# Tuning an antibody Fv against translation initiation factor 2 subunit beta

The target is translation initiation factor 2 subunit beta: MDNQNYLELLKKAKERLPKKEEKSRFDIPNAMIQVQGRQTFIKNFSEIAKAIRRDPKHLAKYLLKELAVPGSSGTGQEMSLQGKFTYDIVNKKIQSYIKEFVICEECGKPDTALNKSDRIWTLKCEACGAKKPVKNVWKSS

The starting Fv, with its heavy chain (HC) and light chain (LC) each numbered sequentially: VH: QVQLVQSGAEVKKPGASVKVSCKASGYTSTNYVSNWVRQAPGQGLEWMGEILFGDGITYYDEKFQGRVTMTRDTSISTAYMELSRLRSDDTAVYYCARIGTSIDDLREYWGQGTTVTVSS VL: DIQMTQSPSFLSASVGDRVTITCRASQSVSSYLAWYQQKPEKAPKRLIYKASTLDSGVPSRFSGSGSGTEFTLTISSLQPEDFATYYCQQTAYLPRTFGQGTKLEIK

Nothing here is measured; every structure and outcome is a computed prediction.

## Mutant 1

Would HC Y59I, in CDR-H2, likely compromise the binder's hold on the target?

Yes, the predicted hold is far weaker. The tyrosine rests against target V35 and hydrogen-bonds to target K84. Isoleucine lacks both its reach and its hydroxyl, which may explain the loss, though the mutant cannot be placed reliably enough to read its contacts. The starting Fv remains the working design.

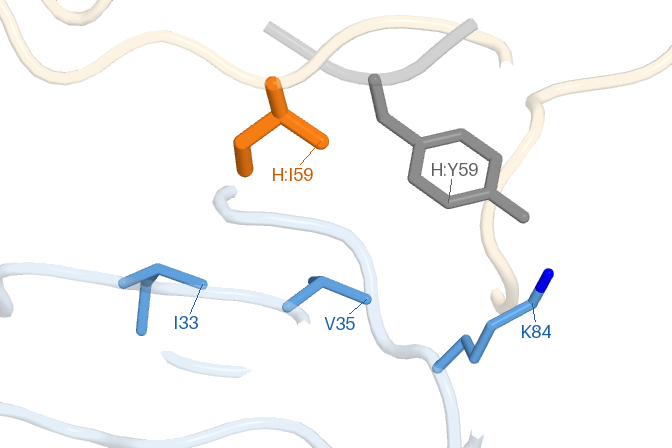
HC Y59I beside target I33, V35 and K84, with the old side chain gray, the new one orange and target residues blue. Only one of the repeated predictions is pictured each time, with dashes for its possible hydrogen bonds; the discussion ignores those that don't recur across predictions.

## Mutant 2

Does HC L106D, in CDR-H3, favour or disfavour binding?

It strongly favours predicted binding. The leucine has no lasting contact with the target, whereas aspartate forms a salt bridge with K92 on a target helix.

The binder also shifts. The backbones of HC G100 and I103 gain hydrogen bonds to target K92 and Q95 respectively, while contacts with target N30, M32 and Q34 fall away. Pairing the lysine's charge and gripping the helix more closely seem to outweigh those losses. This mutant becomes the working design.

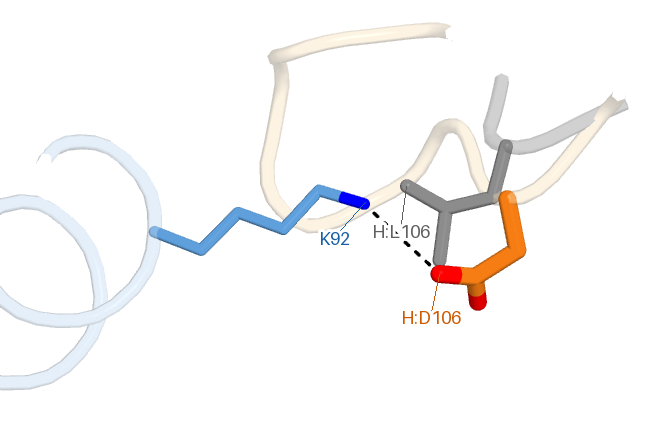
HC L106D with target K92, the old binder overlaid on the new pose.

## Mutant 3

Is LC Y32R, in CDR-L1, enhancing, neutral or detrimental for affinity?

Highly detrimental, as modelled. Both side chains lie against target I89. Arginine adds a salt bridge to target D88, but it also brings positive charge close to target K92, which loses its hydrogen bonds to the backbones of HC G100 and D105. Disturbing that lysine probably costs more than the new bridge returns, and the tyrosine stays.

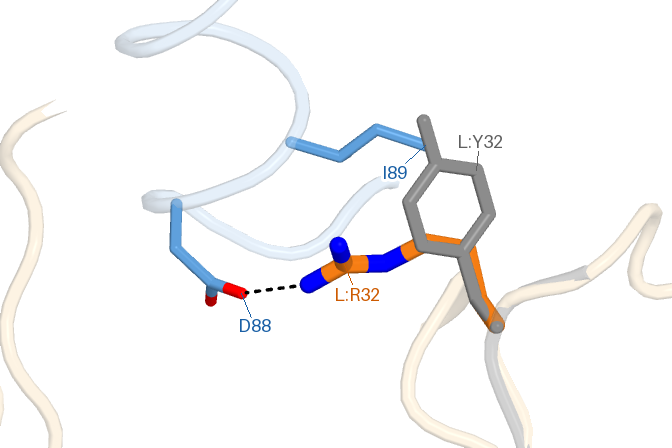
LC Y32R with target D88 and I89, the old binder overlaid on the new pose.

## Mutant 4

Does HC T101V, in CDR-H3, make a better, worse or equivalent binder?

A roughly equivalent one, by prediction. Valine has nearly the shape of threonine, sits against the same target residues, Y87 and D88, and keeps the backbone hydrogen bond to target N91. The hydroxyl therefore appears to contribute little. The working design keeps its threonine.

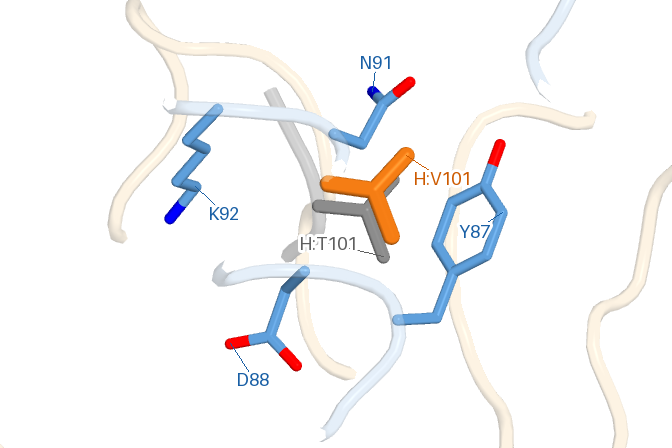
HC T101V among target Y87, D88, N91 and K92.

## Mutant 5

Is combining HC N31L, HC I103L and LC Y32F an upgrade or a downgrade for binding?

A predicted downgrade. HC residue 31, in CDR-H1, only grazes target N30 either way. In CDR-H3, HC L103 still holds target Q95 but gives up isoleucine's contact with target S96. LC F32 meets target I89 as the tyrosine does.

Elsewhere, target K92 again loses its bonds to the HC G100 and D105 backbones. That may matter, but no single replacement can be blamed, and none is kept.

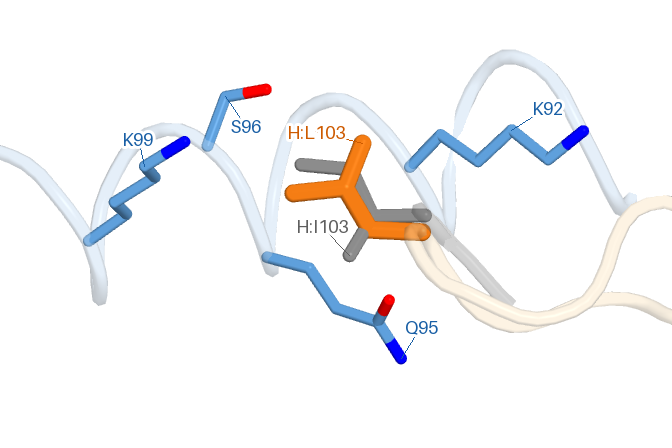
HC I103L near target K92, Q95, S96 and K99.

## Mutant 6

Would HC Y59V likely loosen the binder's grip?

Yes, the computed grip is much looser, and the mutant is set aside. Valine makes no stable contact in place of tyrosine's links to target V35 and K84, and the binder moves. With both isoleucine and valine faring badly, hydrophobicity alone seems insufficient here.

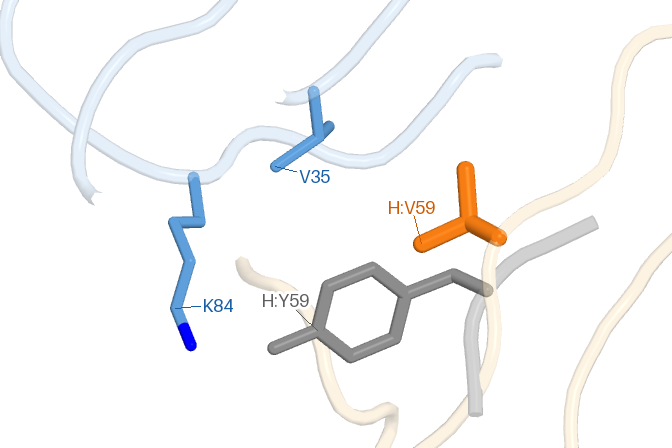
HC Y59V with target V35 and K84.

## Mutant 7

Is binding favoured or disfavoured by HC S102N, in CDR-H3?

Favoured, according to the prediction. Serine only brushes target K92 and Q95, while asparagine lies against that glutamine and hydrogen-bonds to it. The longer amide side chain plausibly spans a gap that serine cannot. The replacement joins HC L106D in the working design.

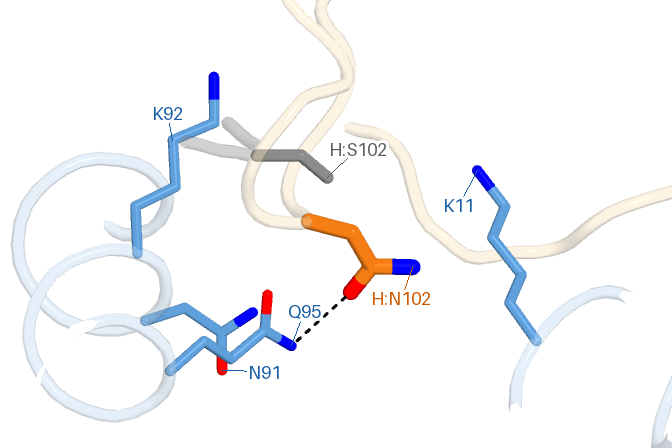
HC S102N with target K11, N91, K92 and Q95.

## Mutant 8

Does HC G54N, in CDR-H2, count as enhancing, neutral or detrimental?

About neutral for predicted affinity. Glycine has no regular partner on the target, and asparagine just skims target N30 and Y87. There seems to be room for a side chain, but little for this one to hold. It is not carried forward.

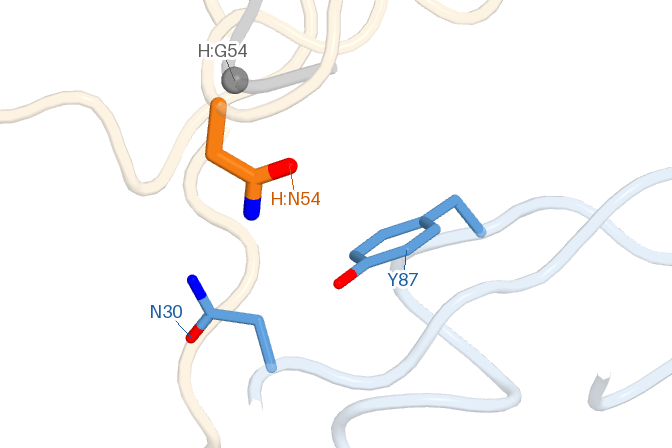
HC G54N near target N30 and Y87.

## Mutant 9

With HC Y32H, HC G54N and LC V29I together, is the binder better, worse or equivalent?

It is expected to be about equivalent. HC residue 32 and LC residue 29, each in its chain's first CDR, make no persistent target contact before or after. HC N54 again only skims target N30 and Y87. Little changes at the interface, and the working design stands.

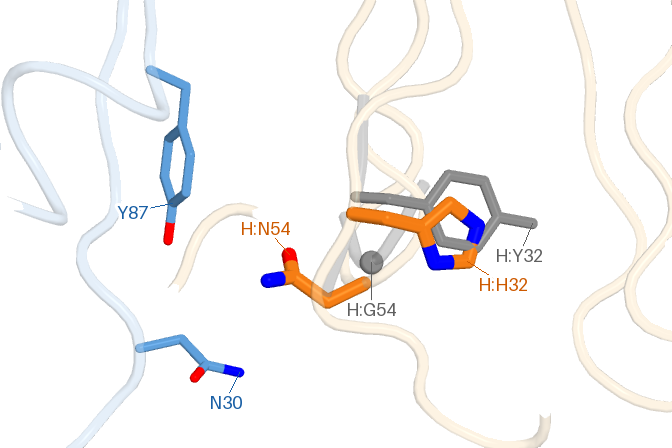
HC G54N and HC Y32H with target N30 and Y87.

## Mutant 10

Do HC G100R, HC N102L and LC Y93I add up to an upgrade or a downgrade?

A large predicted downgrade, so all three are dropped. In the working design, the HC G100 backbone bonds to target K92, HC N102 bonds to target Q95, and LC Y93 in CDR-L3 leans on target K84 and F85.

The mutant has no trustworthy modelled placement, so its contacts cannot explain the result. Arginine might repel target K92, leucine lacks asparagine's amide, and isoleucine offers less surface than tyrosine, but these effects cannot be separated.

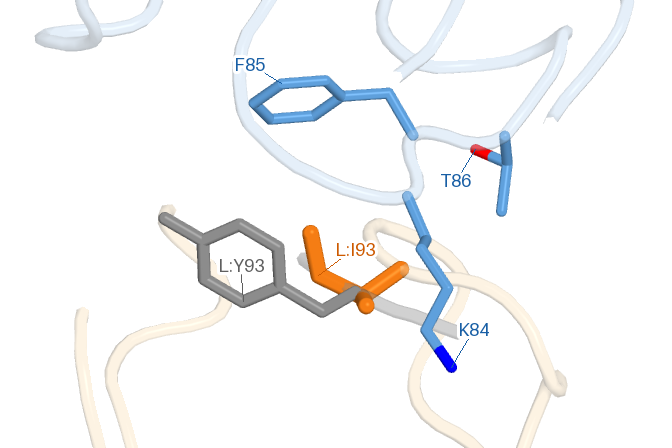
LC Y93I beside target K84, F85 and T86.

## Mutant 11

Is HC L52P, in CDR-H2, likely to compromise the hold on the target?

Unlikely; the predicted hold stays about the same. Proline meets target Y87 as leucine does. HC N31, E50 and D55 gain contacts with target N30, Y87 and M32 respectively, while CDR-H3 loses some with target N91, K92 and Q95. Gains and losses appear to cancel, and the working design is unchanged.

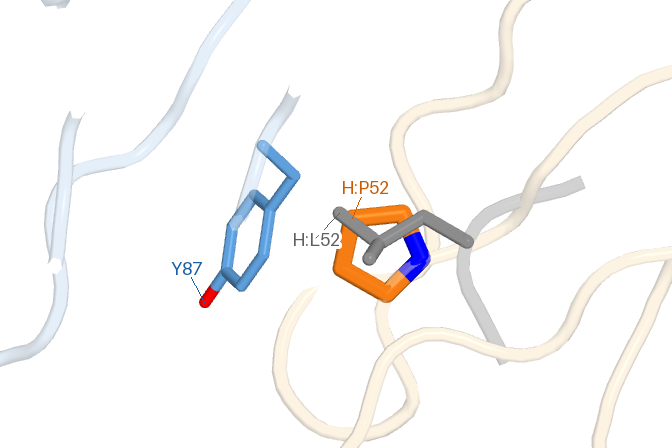
HC L52P against target Y87.

## Mutant 12

Does HC G100D, in CDR-H3, work for or against binding?

Heavily against it, in the model. Glycine's backbone bond to target K92 disappears, and aspartate finds no stable partner. The binder shifts, HC N102 and I103 lose their hydrogen bonds to target Q95, and LC K50 ends up near the like-charged target K92.

Arginine here was also part of a poor mutant, so the loop may need glycine's small size or flexibility more than any charge. Glycine stays.

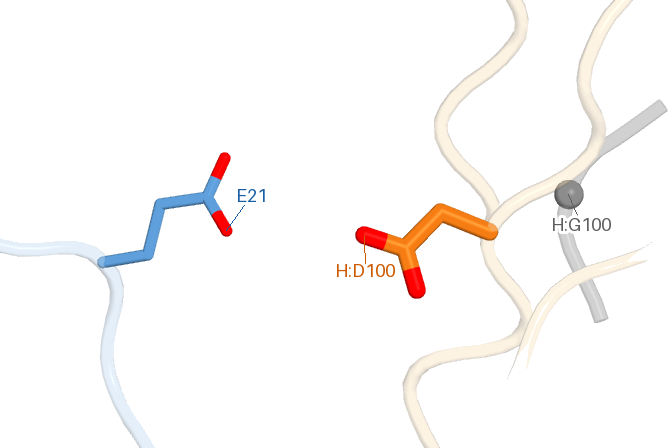
HC G100D with target E21.

## Mutant 13

Is the joint effect of HC L52I, LC T91N and LC L94F enhancing, neutral or detrimental?

Detrimental to computed affinity. HC I52 still meets target Y87, and LC N91 in CDR-L3 keeps the backbone bond to target T86. LC F94 retains its backbone bond to target K84, but leans on that lysine instead of target F85 and T86.

Target K84 also loses its hydrogen bond to HC Y59 and its salt bridge to LC D1. The bulkier ring may be crowding it, though that replacement is never tested alone. None of the three is kept.

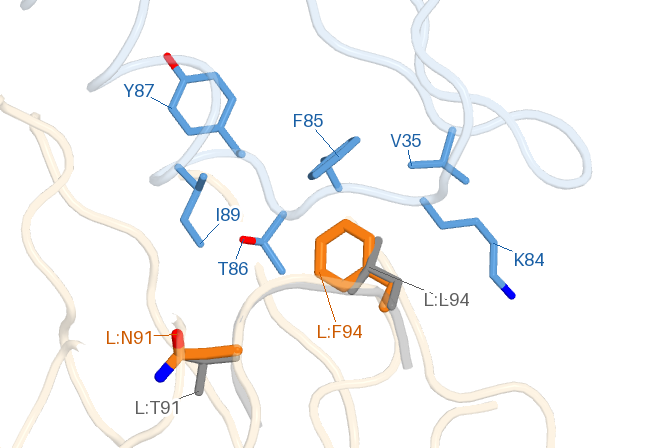
LC L94F and LC T91N with target V35, K84, F85, T86, Y87 and I89.

## Mutant 14

Do HC T30I, HC L52P and LC A92L give a better, worse or equivalent binder?

A better one, by prediction, and all three enter the working design. In CDR-L3, LC L92 keeps alanine's backbone pairing with target T86, bonds further to that threonine and reaches target F85. In CDR-H1, HC I30 grazes target N30, where threonine has no lasting contact.

HC P52 stays against target Y87. As with proline alone, HC E50 bonds to the target Y87 backbone and HC D55 meets target M32; here HC D55 also bonds to the target I33 backbone. Since proline alone is neutral, leucine's hydrophobic contact is a plausible contributor, but the gain can be credited only to the combination.

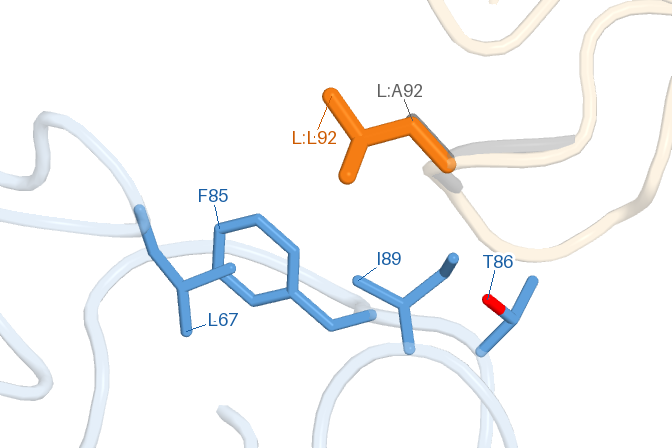
LC A92L with target L67, F85, T86 and I89.

## Which design comes out best?

Mutant 14, which is predicted to bind far better than the starting Fv. It carries HC T30I, L52P, S102N and L106D, together with LC A92L.

Its sequence: VH: QVQLVQSGAEVKKPGASVKVSCKASGYTSINYVSNWVRQAPGQGLEWMGEIPFGDGITYYDEKFQGRVTMTRDTSISTAYMELSRLRSDDTAVYYCARIGTNIDDDREYWGQGTTVTVSS VL: DIQMTQSPSFLSASVGDRVTITCRASQSVSSYLAWYQQKPEKAPKRLIYKASTLDSGVPSRFSGSGSGTEFTLTISSLQPEDFATYYCQQTLYLPRTFGQGTKLEIK

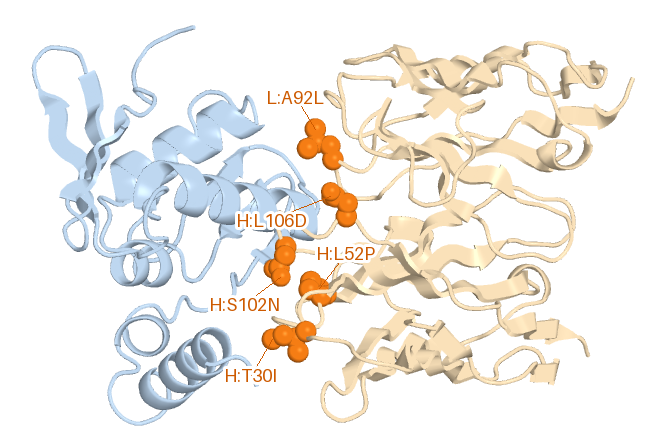
The final complex, with the target pale blue, the binder pale orange and side chains that differ from the start as orange spheres.

## What does this target want from a binder?

Along the target helix, the predictions favour an acidic side chain at HC 106 for target K92, an amide at HC 102 for target Q95, and glycine at HC 100. Threonine and valine serve about equally at HC 101.

At the target's K84–T86 loop, they favour tyrosine at HC 59 and backbone hydrogen bonds from CDR-L3. Leucines at LC 92 and 94 appear to suit target F85, though that evidence comes from combined replacements. Nearby, LC R96 pairs with target D88 in both the starting and final models.

The predictions argue against positive charge near target K92, short branched side chains at HC 59, and replacements that break CDR-H3's backbone bonds to the helix without compensating contacts.